The target surface posed a mixed chemical problem: exposed hydrophobic side chains on β-strands lay among acidic and basic groups, so a binder had to cover the former while accommodating the latter. The target was U6 snRNA-associated Sm-like protein LSm8, and the binder was an antibody Fv. All complexes were modeled, and all outcomes were predicted from those models rather than measured.

Target sequence: MSTALESYIHRTVAIVTSDGRMIVGTLKGFDQAINLILDESHERVFSSSQGVEQVVLGLYIVRGDNVAVIGEIDEETDSALDLGNIRAEPLNSVVH

Starting design: VH: QVQLVQSGAEVKKPGSSVKVSCKASGYTFTSYDMHWVRQAPGQGLEWMGIIELRGRKTYYNQRFKGRVTITADESTSTAYMELSSLRSEDTAVYYCAREDFRYLTMDYWGQGTLVTVSS VL: DIVMTQTPLSLSVTPGQPASISCRSSQSFPEDLDRMLRHWYLQKPGQSPQLLIYKLSSRASGVPDRFSGSGSGTDFTLKISRVEAEDVGVYYCMQVSFSQYTFGQGTKLEIK

Co-folded model of the target and the binder:
């Protein structure tokens, strides 16, 4: 886990939290419990009736016990998205 | 203007609980996280925990081992800290402090609430 | 857990003279991250703590330019170029880690 996360340092990642949030930001660091520090981060809020809302978070810690999924954002694909026109159901909480 | 106003001083017996309130005004309550920090007489600052108001997630200093519960009421813009199983060592001033998410700093502090635990 | 060691614990300064307070963390992170996570607070007598320096070296709003911060590795330092009577109080370094917020023990600054 920590070796795989080292390859994401300084890259734009998307984090899905166990409470159903999607956090996007630059990975600045992590620890052995997978606590994460993201810079220039925002939350993407999905709804079926409106475009994706981006809520600024800035320098943000995602606690390891709240991390469900970590993925790297493909900058080219992501920059081509029109978030204002995307409609999707809100994310559900992740239950283990 | 950002303001954090805490409940008044309390005197408690060992083994009881205390619940300190922190009412926020002058900003959007749910846009900022809230810390609790205490200071025993003549001692330094000790971080107790934080509540993320947008997820209602809470994180605690492990030194308190489940004796601390941090909650919030969005409708009244009020955060709470409850400390249970009080001991004389818990005599302290308890502060709430707002986190500036841009820098992870405590930019505004409440006035403090003295809790005295005496047998 | 991170331990923050502050030196000195007490400092008595003649007005107009410089002061220097050091903080050592038991753990360091990559330099860019350490810079972002290191702050200083001042608690004046009878008051709540207030933010003084954030992100290692940036002054909080209303803080005079006689206050400066610097550091590298495990060590960071607060300097006051010319101490004034209003600077009396207890200075705390603070470092954010991934799982906790840790204050130093505090340095009491007094006027001689």
């Amino acid at each position: 886990m920590s070796t795989a996360l080292e390859s994401y340092i300084h890259r734009t990642v998307a984090i899905v939290t166990s409470d159903g949030r999607m956090i996007v930001g630059t990975l600045k660091g992590f620890d052995q419990a997978i606590n994460l520090i993201l810079d220039e981060s925002h939350e993407r809020v999905f709804s079926s009736s409106q475009g994706v809302e981006q809520v600024v978070l800035g320098l943000y810690i995602v606690r390891g016990d709240n991390v469900a999924v970590i993925g790297e954002i493909d900058e080219e694909t992501d920059s081509a998205l029109d978030l204002g026109n995307i409609r999707a159901e809100p994310l559900n909480s992740v239950v283990h | 203007q950002v303001q954090l106003v805490q409940s008044g001083a309390e005197v408690k017996k060992p083994g009881s609980s205390v619940k300190v309130s922190c009412k926020a005004s002058g900003y959007t309550f749910t846009s900022y996280d809230m810390h609790w920090v205490r200071q025993a007489p003549g001692q330094g600052l000790e971080w107790m925990g934080i509540i993320e108001l947008r997820g209602r997630k809470t994180y605690y200093n492990q030194r308190f081992k489940g004796r601390v519960t941090i909650t919030a009421d969005e409708s009244t813009s009020t955060a709470y800290m409850e400390l249970s199983s009080l001991r004389s060592e818990d005599t302290a001033v308890y502060y709430c402090a707002r986190e500036d998410f841009r820098y992870l700093t405590m930019d505004y502090w409440g006035q403090g609430t003295l809790v005295t635990v005496s047998s | 857990d991170i331990v923050m060691t502050q030196t000195p614990l007490s400092l008595s300064v003649t007005p107009g003279q410089p002061a220097s307070i050091s903080c050592r963390s038991s753990q360091s992170f990559p330099e860019d991250l350490d810079r972002m996570l290191r702050h200083w607070y001042l608690q004046k007598p009878g008051q709540s703590p207030q933010l003084l320096i954030y992100k290692l070296s940036s002054r909080a709003s209303g803080v005079p330019d006689r206050f400066s911060g610097s550091g590298s590795g495990t060590d960071f330092t607060l300097k006051i170029s010319r101490v004034e009577a209003e600077d009396v109080g207890v200075y705390y370094c603070m470092q954010v880690s991934f799982s906790q917020y840790t204050f130093g023990q505090g340095t009491k600054l007094e006027i001689k």

Numbering is sequential along each chain. Binder residues are marked VH or VL, and unmarked residues belong to the target. Each variant was made from the baseline, the best design up to that point, and compared with it.

VH R102K/VL L33E gave a predicted loss. VH 102 only grazed L59 with either side chain. The new glutamate lay against K28 and I37, as leucine had, but neighboring VL D32 lost its salt bridge to K28. Adjacent carboxylates may have interfered with each other.

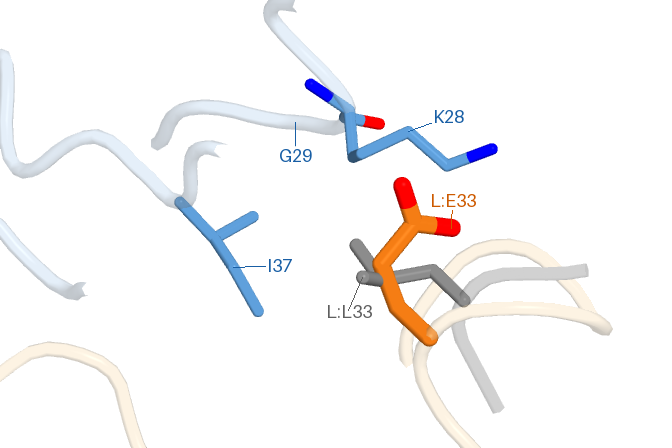
VL L33E beside K28 and I37, with the old side chain gray, the new one orange and target residues blue. Throughout, dashed lines are the polar contacts of just the one model drawn; some don't hold up in repeat predictions, and the text doesn't count them.

VH E99L/F101Y ranked lower. VH 99 made no lasting contact before or after. At VH 101, tyrosine preserved the main-chain hydrogen bond to L59 and the contact with L57, while trading V56 for Y60. That exchange did not clearly explain the decline.

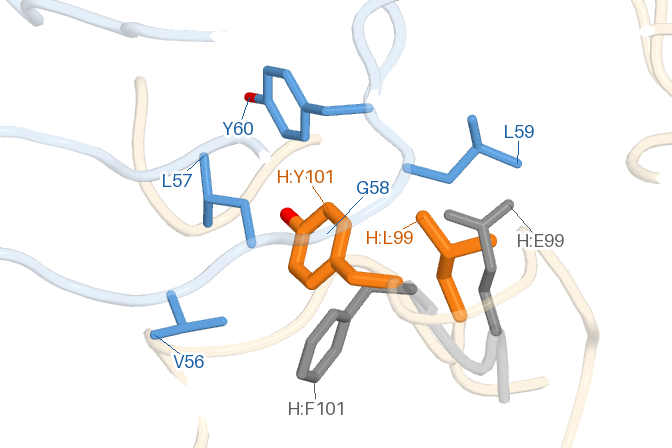
VH E99L/F101Y with the target segment from V56 to Y60.

VH E52L/VL F98L was predicted to be strongly deleterious, and the variant could not be placed reliably on the target. In the baseline, VH E52 formed a salt bridge with R21 and a hydrogen bond with Y60, neither possible for a leucine side chain. VL F98 covered G29, F30, D31, N35, L36 and I37. This pair alone could not apportion the damage.

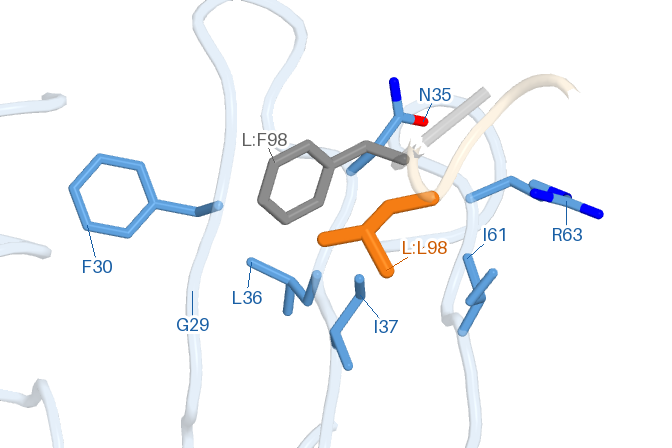
VL F98L laid onto the baseline pose, near F30, I37 and I61.

VH K57R/VL D32E produced a predicted gain and became the baseline. In CDR-H2, lysine had rested against D19 and N66, whereas arginine hydrogen-bonded to N66. In CDR-L1, glutamate kept the K28 salt bridge and added packing against that lysine, plausibly through its extra methylene. VL L37 lost contact with I37. Either edit could have supplied the benefit.

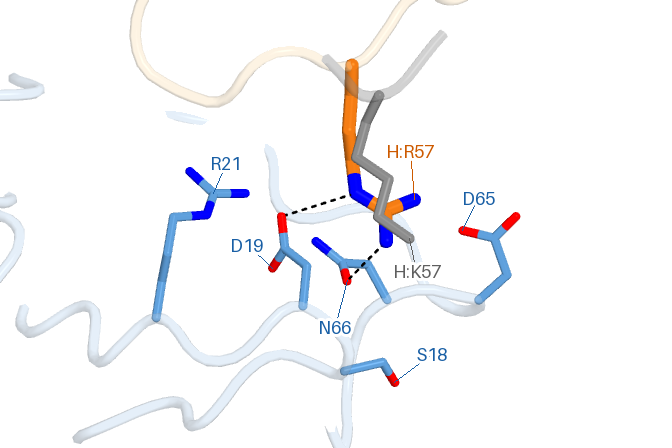
VH K57R among D19, R21, D65 and N66.

VH R57G/Y59V was predicted to be neutral and was not kept. Glycine gave up the N66 hydrogen bond, and valine only brushed R63 where tyrosine had lain against it. VL S99 also lost its backbone hydrogen bond to R63, and VH R56 approached the like-charged R21. The contacts did not explain why all this was tolerated.

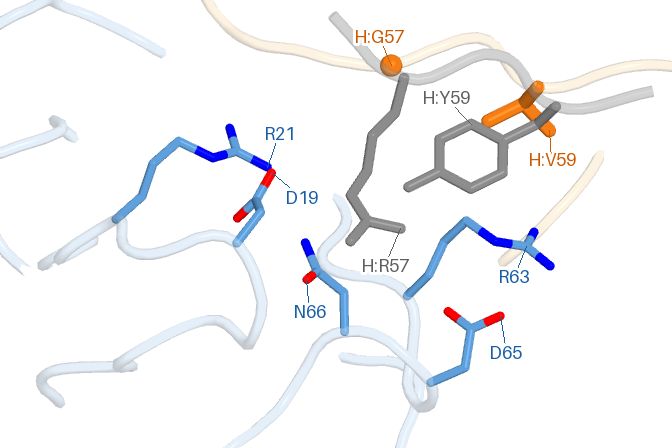
VH R57G/Y59V near R21, R63 and N66.

VH E52A was predicted to impair binding. Alanine made no persistent contact, forfeiting the R21 salt bridge and both the hydrogen bond and packing with Y60. This single edit isolated the glutamate's value, which probably came from a carboxylate able to reach both partners.

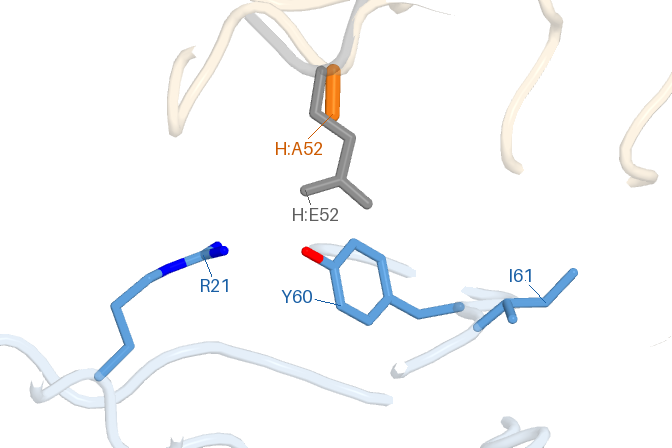
VH E52A facing R21 and Y60.

VH R57K/VL F98L ranked about level with the baseline, which stood. Lysine contacted D19 instead of N66. Leucine retained F30, D31, N35 and I37, released G29 and L36, and reached I61, while VL L37 regained I37. An aliphatic group apparently sufficed here, pointing to VH E52L, alone or in combination, as the source of the earlier large loss.

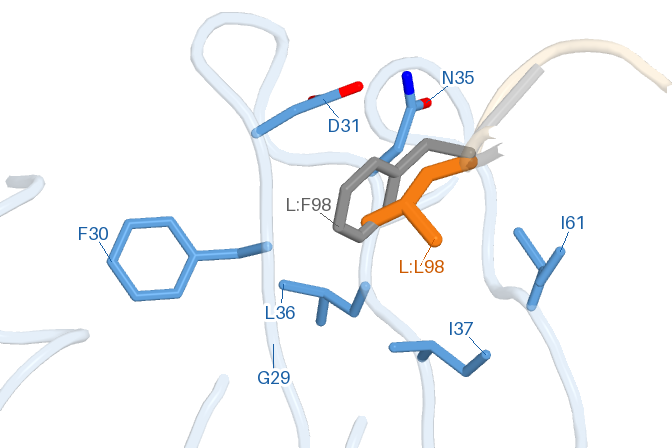
VL F98L near F30, D31, N35, I37 and I61.

VH R57E/F101R was predicted to destabilize the complex. Glutamate replaced the N66 hydrogen bond with a potentially repulsive approach to D19. Arginine at VH 101 held the L59 backbone bond and the L57 contact but lost V56. Either change may have contributed.

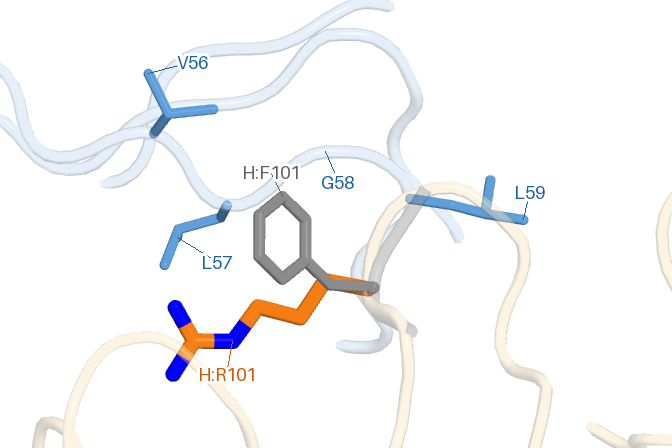
VH F101R alongside V56, L57 and L59.

VH T58P left the ranking essentially unchanged and was not carried forward. Neither threonine nor proline engaged the target consistently, and renewed contact between VL L37 and I37 brought no evident advantage.

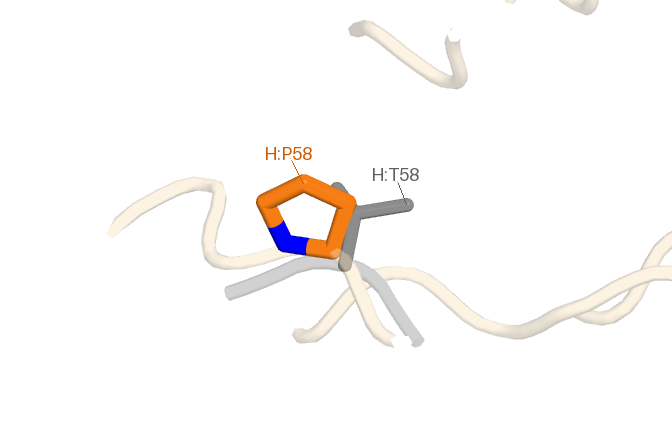
VH T58P, with no target residue close enough to be drawn.

For VH F101S/VL F98Q, the result was a predicted loss. Serine kept the L59 backbone bond and hydrogen-bonded to the L57 backbone, but lacked phenylalanine's packing. Glutamine merely skimmed D31 and N35, leaving the broad patch around F30 largely uncovered. New contacts from VL L33, VL M36 and VL S99 apparently could not offset the reduced nonpolar coverage.

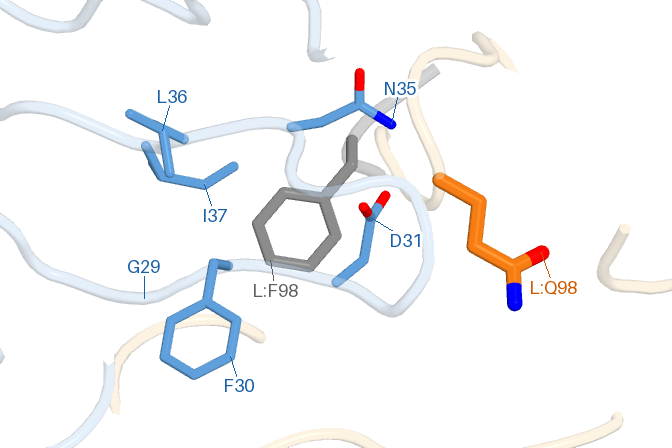
VL F98Q beside F30, D31, N35 and I37.

VH L104Y/VL F98S ranked far lower, with no dependable binding geometry. In the baseline, VH L104 sat against L59 and I61. Tyrosine may have been too bulky there, and serine too small and polar to replace VL F98, but the effects could not be separated.

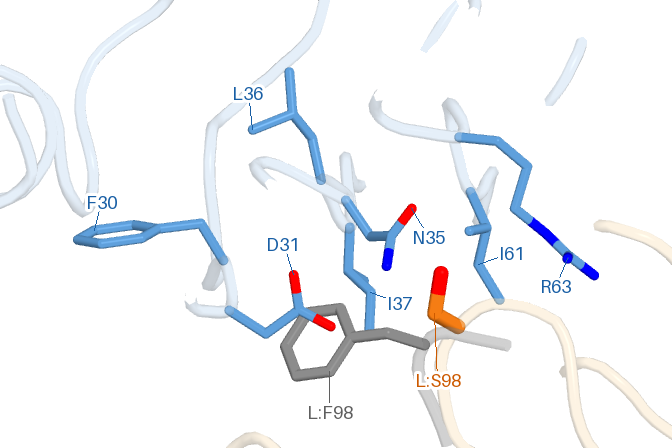
VL F98S laid onto the baseline pose, near F30, N35 and I37.

VH Y59H/VL V96M was predicted to be deleterious. Histidine stayed against R63 and added a hydrogen bond, and methionine turned a marginal contact with I61 into a fuller one. Elsewhere, VL E32 lost its packing with K28. The local contacts looked richer and offered no clear explanation.

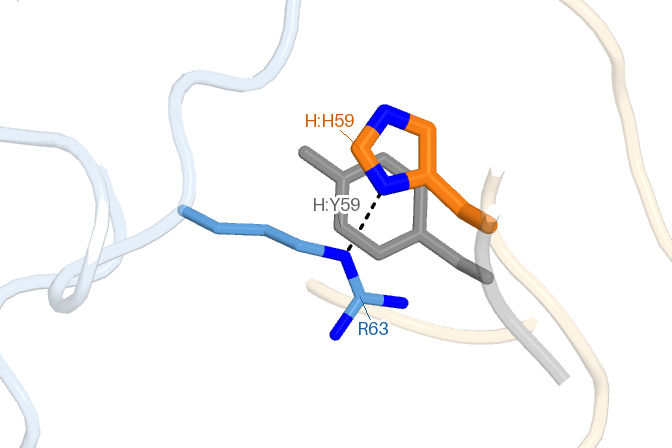
VH Y59H next to R63.

VL S99T was predicted to improve binding and entered the baseline. Threonine preserved the backbone hydrogen bond to R63 and added packing against that residue. VL F98 also gained a backbone hydrogen bond to R63, and VL E32 a hydrogen bond to H10. The extra methyl group may have both supplied contact surface and steadied CDR-L3.

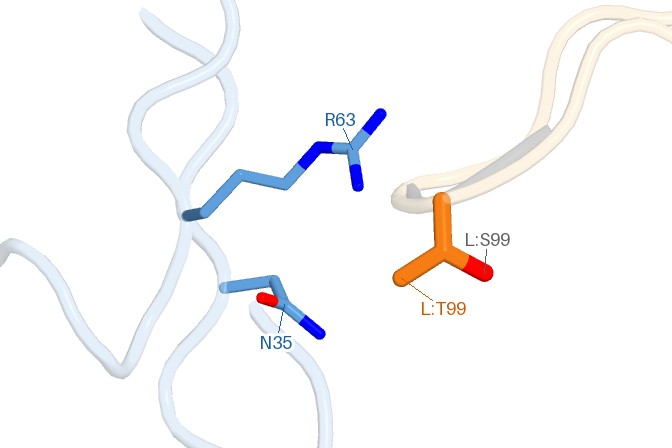
VL S99T near N35 and R63.

VH E99N/F101P ranked higher and was adopted as the baseline. VH 99 still had no stable target partner. Proline shed the V56 and L57 contacts but kept the L59 backbone bond, in which, lacking an amide hydrogen, it could only be the acceptor. VH R54 left L57 for V55 and a salt bridge with E43, while VH R57 gave up its bonds to D65 and N66 and settled against R21. A stiffer CDR-H3 or the rearranged CDR-H2 contacts might explain the gain, though neither edit was tested alone.

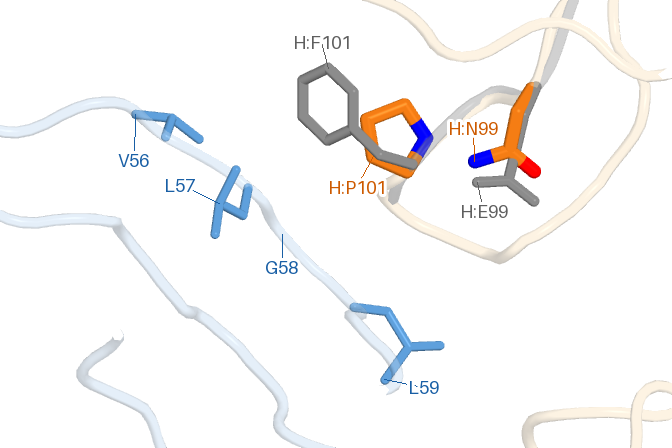
VH E99N/F101P with the target segment from V56 to L59.

VH L104A/VL E32Y was predicted to impair binding. Alanine touched L59 but no longer reached I61, and VL M36 lost L59. Tyrosine lay against H10 and K28 and bonded to the K28 backbone, sacrificing glutamate's salt bridge and H10 hydrogen bond. Reduced hydrophobic burial and lost charge pairing were both plausible costs.

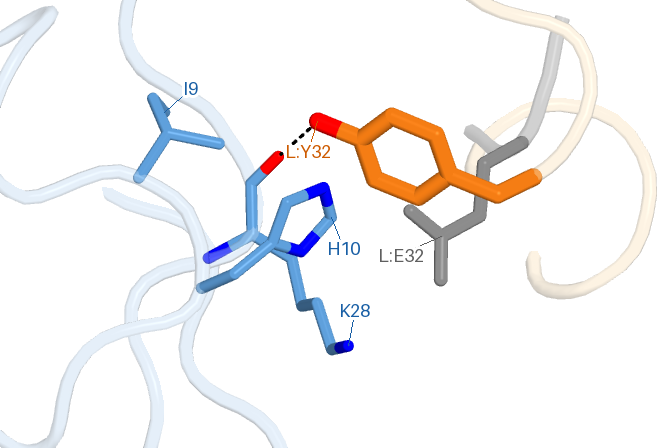
VL E32Y beside H10 and K28.

VH R57F/VL L33I brought a large predicted loss. The baseline arginine by now formed a salt bridge with D19, despite lying near R21. Phenylalanine contacted D19 and N66 but offered no complementary charge. Isoleucine kept K28 and lost I37, perhaps because its branching fitted less well than leucine's.

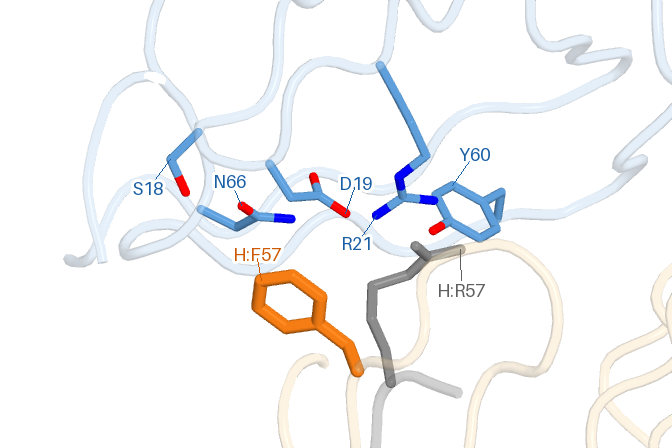
VH R57F among D19, R21 and N66.

VH R57E/L104V was predicted to destabilize the complex severely. The charge reversal replaced the D19 salt bridge with adjacent carboxylates, and valine, like alanine, retained L59 but fell short of I61. VL E32 also lost its H10 hydrogen bond. Repulsion and poorer hydrophobic coverage probably acted together.

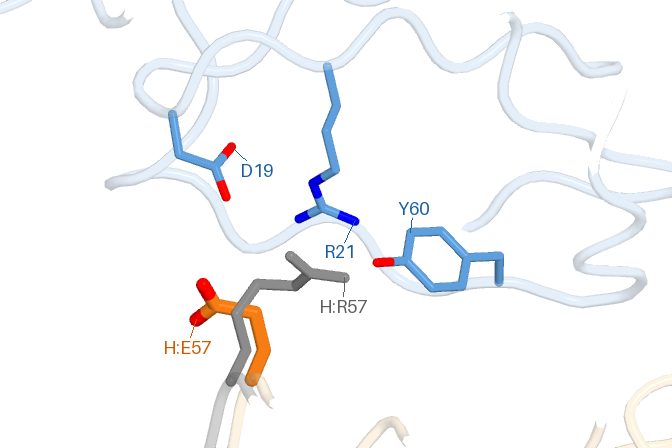
VH R57E near D19, R21 and Y60.

VH R57K/P101F ranked far below the baseline. Neither restored residue held a lasting contact, so the D19 salt bridge and the L59 backbone bond were gone. Both residues had engaged the target in the starting design, suggesting that their fit depended on the surrounding sequence, possibly including VH N99.

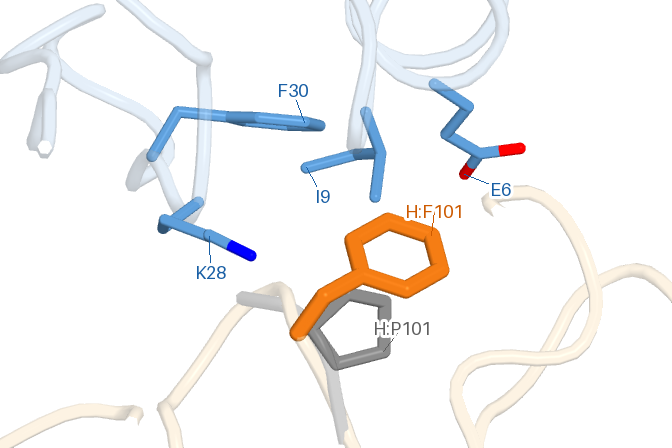
VH P101F with the baseline binder laid onto the variant's pose, near E6, I9, K28 and F30.

The best design overall carried VH K57R/E99N/F101P and VL D32E/S99T. It ranked far higher than the start, and its interface was modeled with confidence.

Final design: VH: QVQLVQSGAEVKKPGSSVKVSCKASGYTFTSYDMHWVRQAPGQGLEWMGIIELRGRRTYYNQRFKGRVTITADESTSTAYMELSSLRSEDTAVYYCARNDPRYLTMDYWGQGTLVTVSS VL: DIVMTQTPLSLSVTPGQPASISCRSSQSFPEELDRMLRHWYLQKPGQSPQLLIYKLSSRASGVPDRFSGSGSGTDFTLKISRVEAEDVGVYYCMQVSFTQYTFGQGTKLEIK

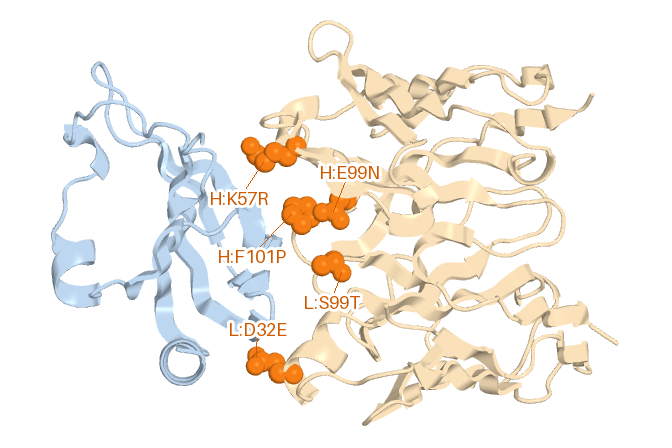
The final complex, with the target pale blue, the binder pale orange and side chains that differ from the start as orange spheres.

The predictions favored a hydrophobic center bordered by matched charges. The center called for leucine at VH 104 spanning L59 and I61, leucine at VL 33 against K28 and I37, and a sizable nonpolar residue at VL 98, where leucine was tolerated in place of phenylalanine. Around it, the preferred residues were VH E52 by Y60, VH R54 by E43, VH R57 by D19, and VL E32 by K28 and H10. VL T99 suited R63, and VH P101, introduced with VH N99, maintained the backbone pairing with L59.

Single edits supported VH E52 and VL T99 most directly; the other preferences rested on paired edits or modeled contacts. With that caution, the predictions argued against removing the VH 52 carboxylate, placing an acid at VH 57 or VL 33, making VL 98 polar, or resizing VH 104.